User: A histidine on a strand, with acidic residues and cysteines nearby, is the most distinctive residue of this site on a Fur family transcriptional regulator. The binder is a nanobody.

Target: MKLTKKRQQILNLIQSSDTPINAKFLKSKVDFDLSTIYRALEFLEKNNYIFSFDFENEKYYFKEENANFFICDSCKHIETVPEFSNEETEKEKSELKKRGFSLLSHLSIFKGKCNDCD

Starting nanobody: EVQLVESGGGLVQPGGSLTLSCAASGFTFSSYYMAWYRQAPGKKRELVAYIRLKGSTSYMKSVKGRFTISRDNAKNSVYLQMNSLRAEDTAVYYCAARPRREPYFYWGQGTLVTVSS

A model of the two together, with the target as the first chain:
């Protein structure tokens, strides 16, 4: 599917980020209005170019269909967690297949306090 | 402005060792997370090693036990000691810096490491 220039610009910003980003950050990086940003995000997510989660009444967007993040509840630092064993992921896929499902994506969010906060 | 300058890349034989250095300027070095990424031809850039503000580290699985990231806040420098090098370690290595809560790394220019006989 062909992307408009504005949609491609939003996608590029999300794809170049090492952590999930929200619409406020995107607004600070582009010259078009918030409604255009939300329409781009909706289109990109509906067409599986990007994914999202909610945190503290804010939606955060990221590029990976299989992702693991840590979020510090104290300072709000978000970090990509290194991949867990492929064996654990394959176990989960096998269980879902037994139930008649196919896994399309996986998101894990770990919440806590980082050591850098104290 | 943030500046990151990598050095120490080169050609090395399999099983050899190499130390990469990254000199940083233009920011409060001790307040930034530091990382090394690498990118082989035709592949996506990948995180190799990451060092946090208080010195805790994380490594990609294939380099753990062979590579060591360290930082020297007095010299505004981060290092990557690479031991037991393999052909699959051949890549351009990038120094990267990120302040707390920011979604983007600042990047250096990269330094080429070639592991070949």
């Amino acid at each position: 599917m062909k992307l408009t220039k504005k949609r491609q610009q939003i996608l590029n910003l999300i794809q170049s980020s090492d952590t999930p980003i929200n619409a406020k950050f995107l607004k600070s990086k582009v010259d078009f209005d918030l409604s255009t940003i939300y329409r781009a995000l909706e289109f990109l997510e509906k067409n599986n170019y990007i994914f999202s989660f909610d945190f503290e009444n804010e939606k955060y967007y990221f590029k990976e269909e299989n992702a693991n993040f840590f979020i510090c509840d104290s300072c709000k630092h978000i970090e990509t967690v290194p991949e867990f064993s492929n064996e654990e992921t394959e176990k989960e896929k096998s269980e879902l297949k037994k139930r008649g499902f196919s896994l399309l994506s996986h998101l894990s969010i770990f919440k806590g306090k980082c050591n850098d906060c104290d | 402005e943030v500046q990151l300058v990598e050095s120490g890349g080169g050609l090395v034989q399999p099983g050899g060792s190499l130390t990469l250095s990254c000199a940083a300027s233009g920011f409060t070095f001790s307040s930034y997370y530091m990382a090394w990424y690498r990118q082989a031809p035709g592949k996506k850039r990948e995180l190799v090693a990451y060092i946090r503000l208080k010195g805790s580290t994380s490594y990609m699985k294939s380099v753990k036990g062979r590579f060591t990231i360290s930082r020297d806040n007095a010299k505004n420098s981060v290092y990557l000691q690479m031991n037991s090098l393999r052909a699959e370690d051949t890549a351009v290595y990038y120094c990267a810096a990120r302040p707390r809560r920011e979604p983007y790394f600042y990047w250096g220019q990269g330094t080429l490491v070639t592991v070949s006989s």

How should I read the results?

Model: All structures and binding effects here are computed rather than measured, so they may be mistaken. Numbering is sequential along each chain, without an antibody scheme. Each variant is built on and compared with the running best, initially the starting nanobody.

User: What does Y59R in CDR2 do?

Model: It is predicted to be neutral. The nanobody has no reliable placement on the target with either tyrosine or arginine here, and the start remains the running best.

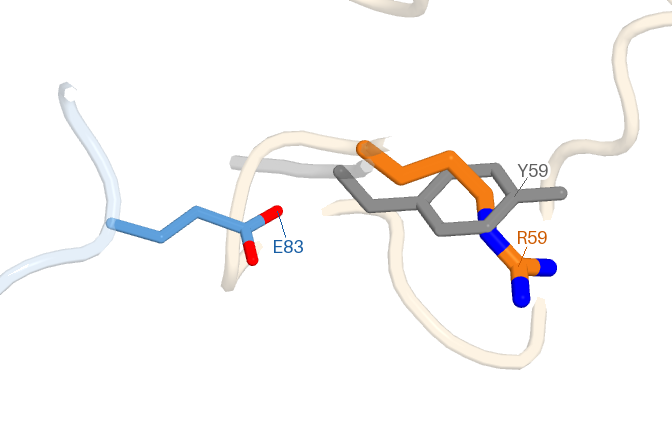
Y59R is shown near target Glu83, with the old side chain gray, the new one orange and target residues blue. Only one of the repeated predictions is pictured each time, with dashes for its possible hydrogen bonds; a bond that most other predictions lack is treated as absent in the text.

User: And K54H, also in CDR2?

Model: It comes out behind in the prediction and is dropped. A mostly uncharged ring replaces a positive lysine, but neither version docks convincingly, so contacts cannot explain the loss.

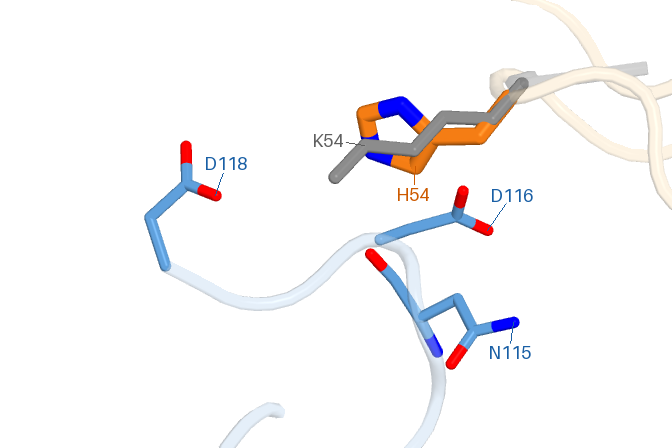
K54H is shown with target Asn115, Asp116 and Asp118.

User: What about Y104K in CDR3?

Model: The prediction is essentially unchanged. Trading the aromatic ring for a flexible, positive side chain leaves the placement uncertain, and the start stays.

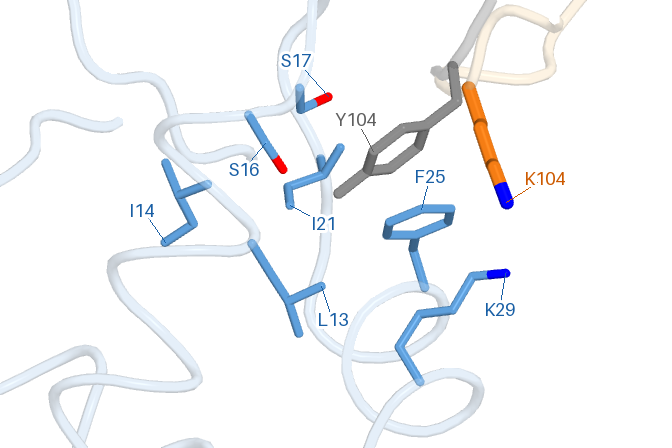
Y104K is shown near target Ser16, Ile21 and Phe25.

User: Suppose Y59R and Y104K come together with S31A in CDR1 and Y50N in CDR2?

Model: This variant comes out far ahead in the prediction, and all four edits enter the running best. A defined complex now appears. The backbone of binder Arg59 hydrogen-bonds to target Glu83, Asn50 grazes target Glu79 and Thr80, and Lys104 brushes target Ser16 and Asp18. Ala31 makes no consistent contact. Added positive charge may suit this acidic surface, but both charge edits are neutral alone, and no single edit can take the credit.

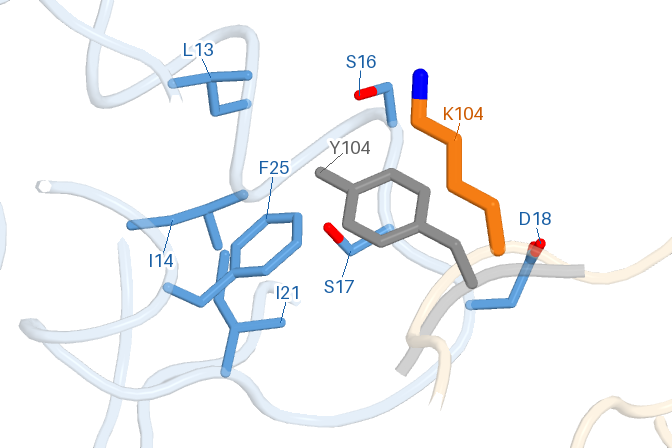
Y104K is shown near target Ser16, Asp18, Ile21 and Phe25.

User: From there, what does Y33D in CDR1 do?

Model: It is predicted to destabilize the complex greatly. Binder Tyr33 rests against target His77 and Asp116 and hydrogen-bonds to the latter. With aspartate, the placement becomes uncertain, plausibly because the ring is gone and a negative charge faces Asp116. Tyr33 stays.

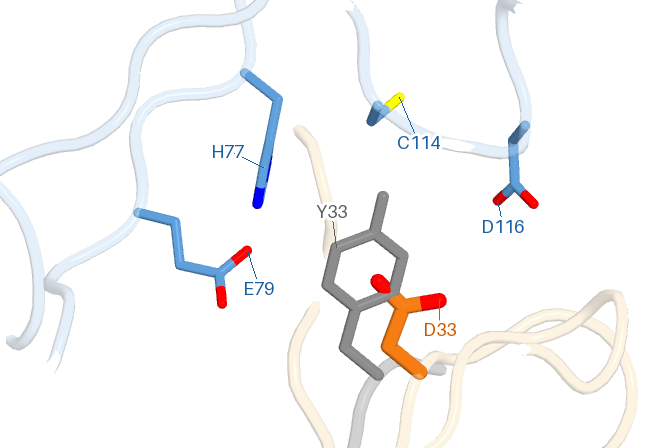
Y33D is shown with target His77, Glu79 and Asp116.

User: How does N50G fare?

Model: It falls far behind in the prediction. Binder Asn50 only skims target Glu79 and Thr80, yet glycine leaves no dependable docking. Such light contacts hardly explain this; glycine may make the backbone too flexible.

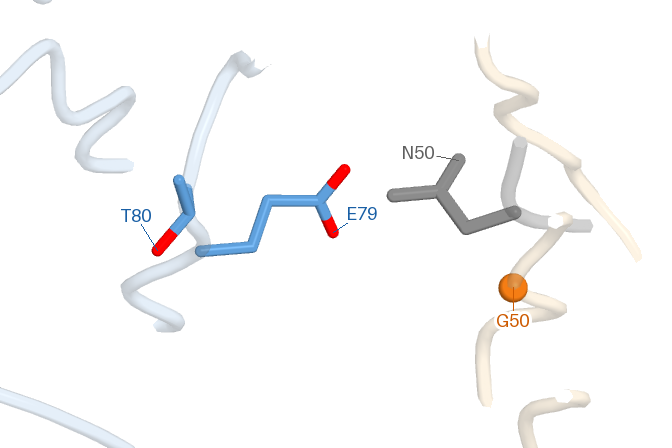
N50G is shown with target Glu79 and Thr80.

User: What about F105Y in CDR3?

Model: It is predicted to be strongly deleterious. Binder Phe105 lies against target Asp18 and Thr19, with its backbone hydrogen-bonded to Asp18. Tyrosine adds only a hydroxyl, yet the complex loses definition, perhaps because that polar group cannot be accommodated.

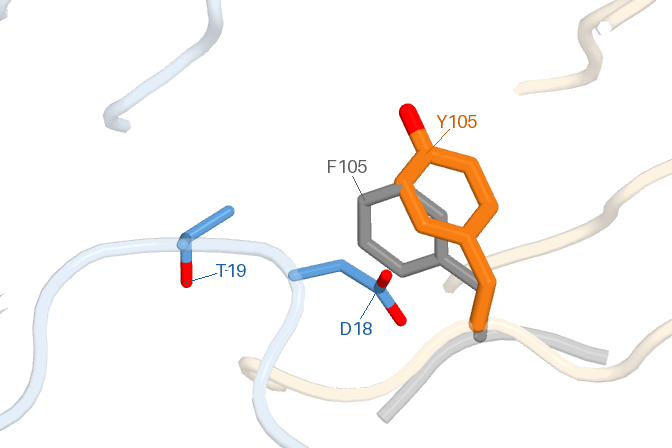
F105Y is shown with target Asp18 and Thr19.

User: And R52A in CDR2?

Model: A large destabilization is predicted. Binder Arg52 forms a salt bridge with target Glu79, whereas the alanine variant finds no settled position. Glu79 probably needs a polar partner that can reach it.

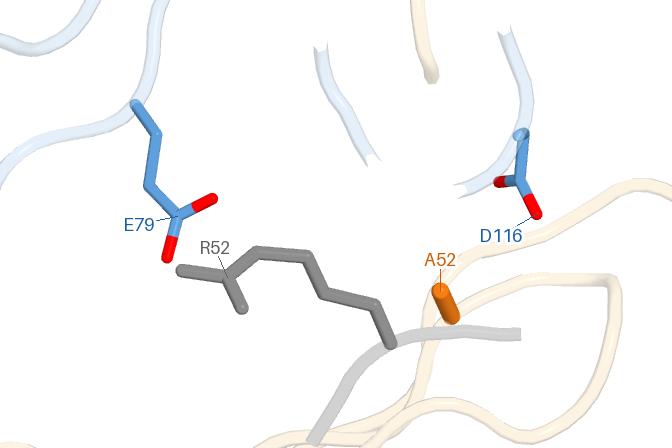
R52A is shown with target Glu79 and Asp116.

User: What happens with N50P?

Model: It comes out far behind in the prediction. The light contacts with target Glu79 and Thr80 give way to an uncertain placement. Proline restricts the backbone and glycine loosens it, so both may disturb the nanobody's local structure. Asn50 stays.

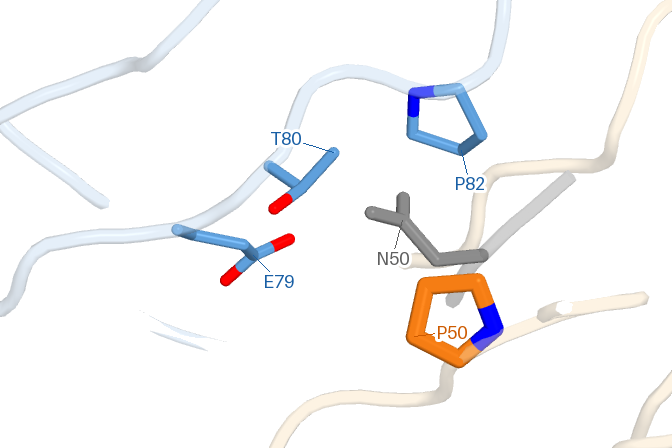
N50P is shown with target Glu79, Thr80 and Pro82.

User: How about L53R in CDR2?

Model: It is predicted to be deleterious. Binder Leu53 sits against target Asp116 and hydrogen-bonds to it through the backbone. Arginine keeps the packing and adds a salt bridge but lacks that hydrogen bond. The charge pair apparently cannot replace leucine's fit, and Leu53 stays.

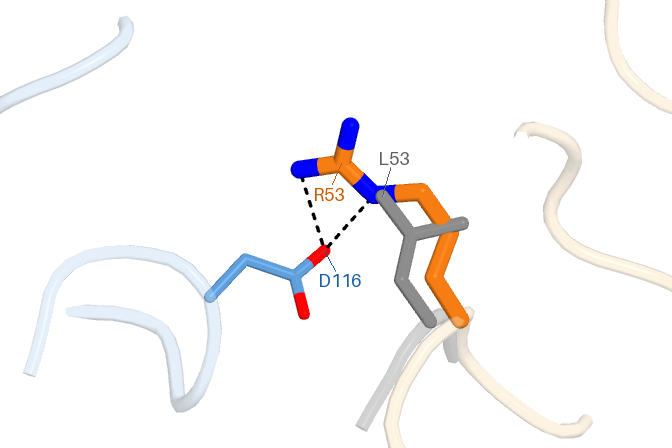
L53R is shown with target Asp116.

User: What does R98H in CDR3 do?

Model: It is predicted to stabilize the complex and joins the running best. Binder Arg98 presses against target His77 and Glu79 and hydrogen-bonds to the backbone of target Ile78. Histidine only brushes target Thr19, His77 and Ile78, and binder Leu53 loses its backbone bond to target Asp116. The thinner contacts do not explain the gain, though arginine may be too bulky here.

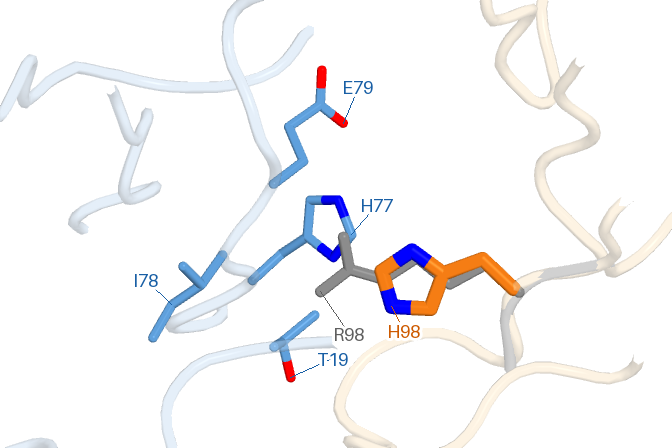
R98H is shown with target Thr19, His77, Ile78 and Glu79.

User: And N50Y, L53I, R59Y and F105L together?

Model: The combination comes out behind in the prediction and is dropped. Tyr50 goes beyond asparagine's light touch, hydrogen-bonding to target His77 and leaning on Glu79. Ile53 loosens the contact with target Asp116, while Tyr59, like the arginine it replaces, skims target Pro82 and Glu83. Leu105 keeps its contacts with target Asp18 but loses Thr19.

Elsewhere, binder Arg100 and Arg101 gain contacts with target Asp116 and His77 respectively, and binder Trp107 loses its hydrogen bond to target Asp18. The losses may outweigh the gains, but no edit is isolated.

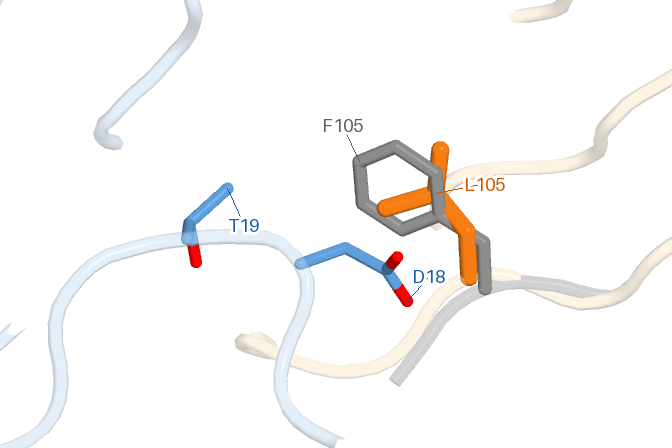
F105L is shown with target Asp18 and Thr19.

User: What about H98D?

Model: It is predicted to be beneficial and is carried forward. In place of histidine's glancing contacts, binder Asp98 hydrogen-bonds to target His77. Binder Arg100 also settles against His77 and bonds to it through its own backbone. The progression from arginine to histidine to aspartate suggests that a short hydrogen-bond acceptor suits this spot, despite the target's nearby acids.

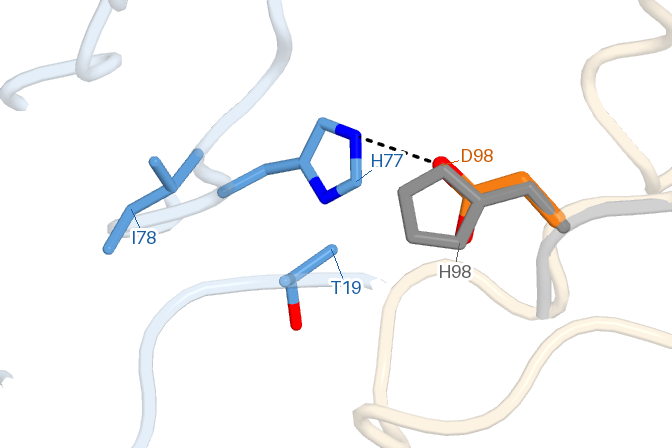
H98D is shown with target Thr19, His77 and Ile78.

User: How do N50Y, R59Y, D98Q and K104P fare together?

Model: They are predicted to destabilize the complex severely, and none is kept. In the running best, Asn50 grazes target Glu79 and Thr80, Arg59 forms a salt bridge with target Glu83, Asp98 bonds to target His77, and Lys104 bonds to the backbone of target Ser16. The variant has no trustworthy placement. Tyrosine cannot make that salt bridge and proline lacks lysine's amine, but the blame cannot be divided.

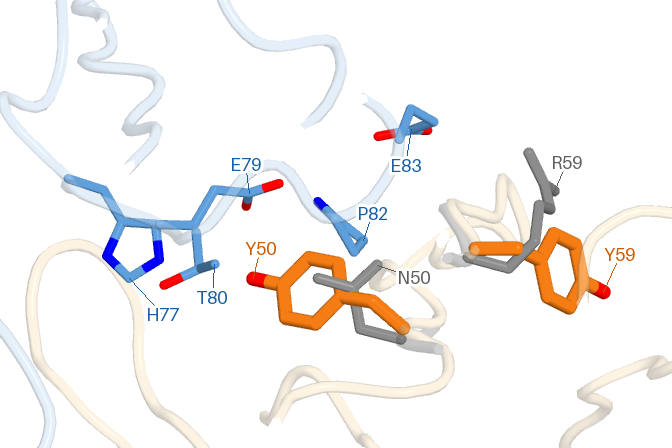
N50Y and R59Y are laid onto the earlier design's pose, near target His77, Glu79, Thr80, Pro82 and Glu83.

User: What does Y33H do?

Model: It comes out level in the prediction, so Tyr33 stays. Histidine gives up tyrosine's packing against target His77 and Asp116 but keeps the hydrogen bond to Asp116, and binder Leu53 regains its backbone bond there. Set beside Y33D, this suggests that a ring able to donate a hydrogen bond is enough.

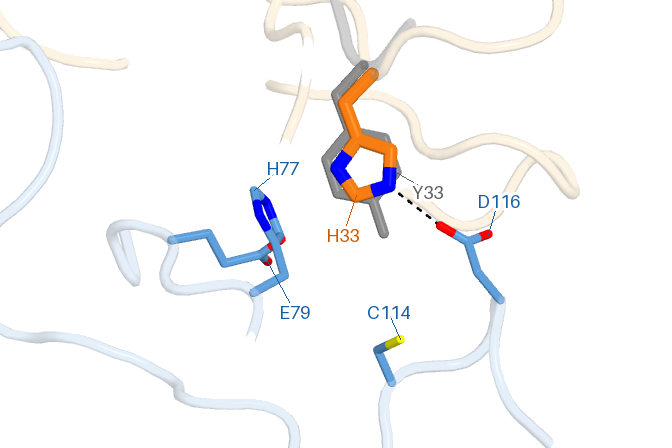
Y33H is shown with target His77, Glu79 and Asp116.

User: And R52H?

Model: The predicted effect is neutral, and Arg52 stays. Hydrogen bonds to target Glu79 and Asn115 replace the Glu79 salt bridge, while binder Lys54 and Arg100 lose hydrogen bonds to target Asn115 and His77 respectively. Given the alanine result, polar contact with Glu79 seems to matter more than a full charge.

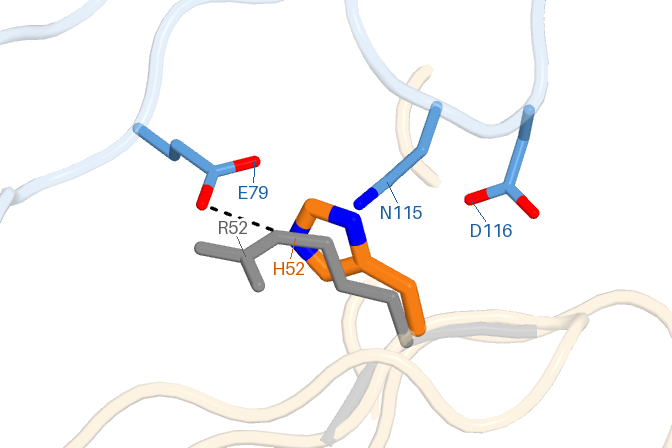
R52H is shown with target Glu79, Asn115 and Asp116.

User: How about L53Q?

Model: It comes out behind in the prediction. Leucine fits against target Asp116, which glutamine hardly contacts. Since arginine also loses here, a nonpolar side chain of leucine's shape seems preferred.

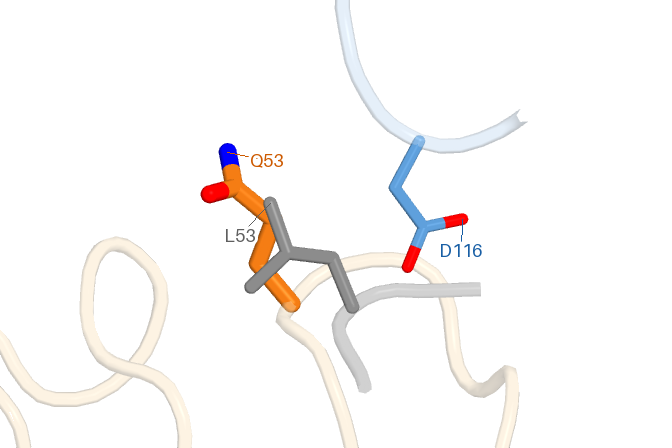
L53Q is shown with target Asp116.

User: What happens with R100H in CDR3?

Model: It is predicted to be deleterious, so Arg100 stays. Histidine still lies against target His77, but the hydrogen bond from the binder's backbone disappears. Arginine may help hold the loop in position for that bond.

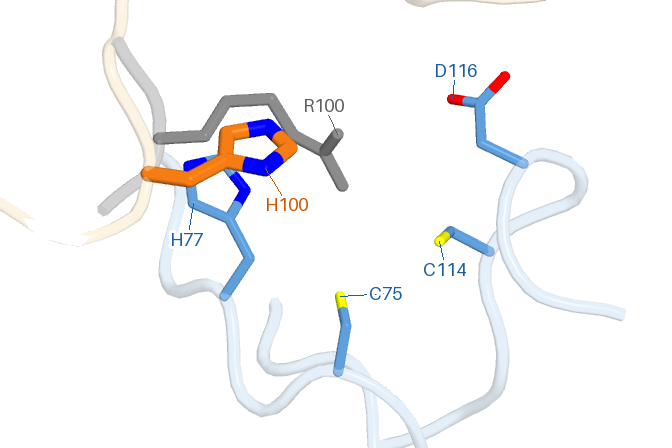
R100H is shown with target Cys75, His77, Cys114 and Asp116.

User: And S58R in CDR2?

Model: It ends up far behind in the prediction. Binder Ser58 nestles against target Pro82 and hydrogen-bonds to Glu83. Arginine instead forms a salt bridge with target Glu79 and bonds to the backbone of Thr80. Binder Asn50 and Leu53 gain hydrogen bonds, but Leu47 loses its packing against target Thr80, Lys54 its bond to target Asn115, and Lys61 its salt bridge with target Glu88. The long side chain probably shifts the wider interface.

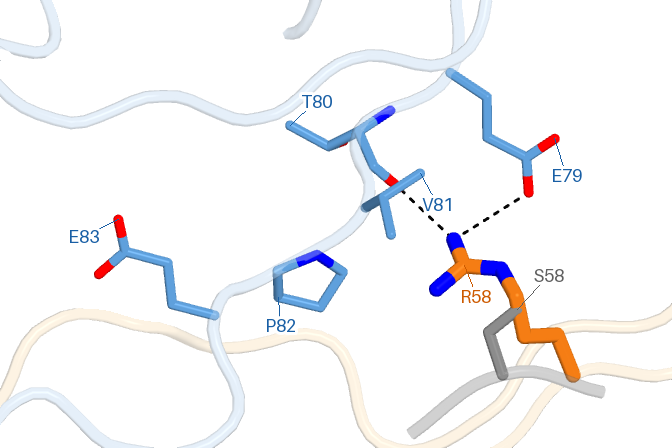
S58R is shown with target Glu79, Thr80, Pro82 and Glu83.

User: Which design is best overall?

Model: The one carrying S31A, Y50N, Y59R, R98D and Y104K. It is far ahead of the start in the prediction, with a confidently modelled interface.

Final nanobody: EVQLVESGGGLVQPGGSLTLSCAASGFTFSAYYMAWYRQAPGKKRELVANIRLKGSTSRMKSVKGRFTISRDNAKNSVYLQMNSLRAEDTAVYYCAADPRREPKFYWGQGTLVTVSS

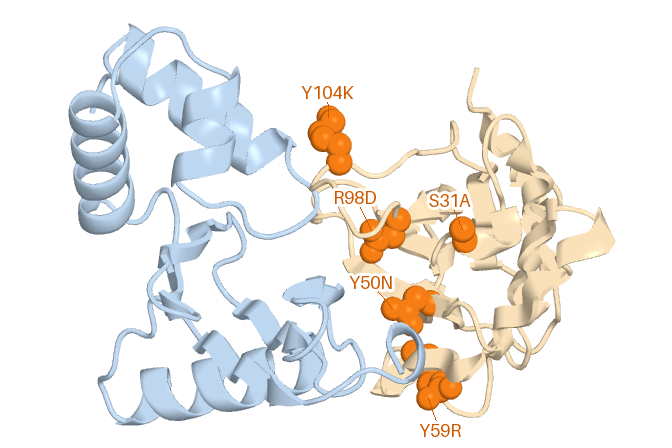
The whole final complex is shown with the target pale blue, the binder pale orange and side chains that differ from the start as orange spheres.

User: What does this target want from a binder?

Model: Around target His77, the predictions favor a short acceptor at binder position 98, arginine at 100, and tyrosine or histidine at 33 to bond with target Asp116. They also favor leucine at 53, a small polar serine at 58, and arginine or histidine at 52 to meet target Glu79.

Binder Lys54, Arg59 and Lys61 pair with target Asp118, Glu83 and Glu88 respectively, though the worth of each bridge is not isolated. Binder Pro103, Lys104, Phe105 and Trp107 cover the target patch between Ser16 and Phe25, using backbone hydrogen bonds and ring packing.

The predictions favor avoiding aspartate at 33, glycine or proline at 50, alanine at 52, long polar side chains at 53 and tyrosine at 105. Acidic as the site is, they favor positive charge only where it fits: arginine at 53 or 58 gains a salt bridge and still comes out behind.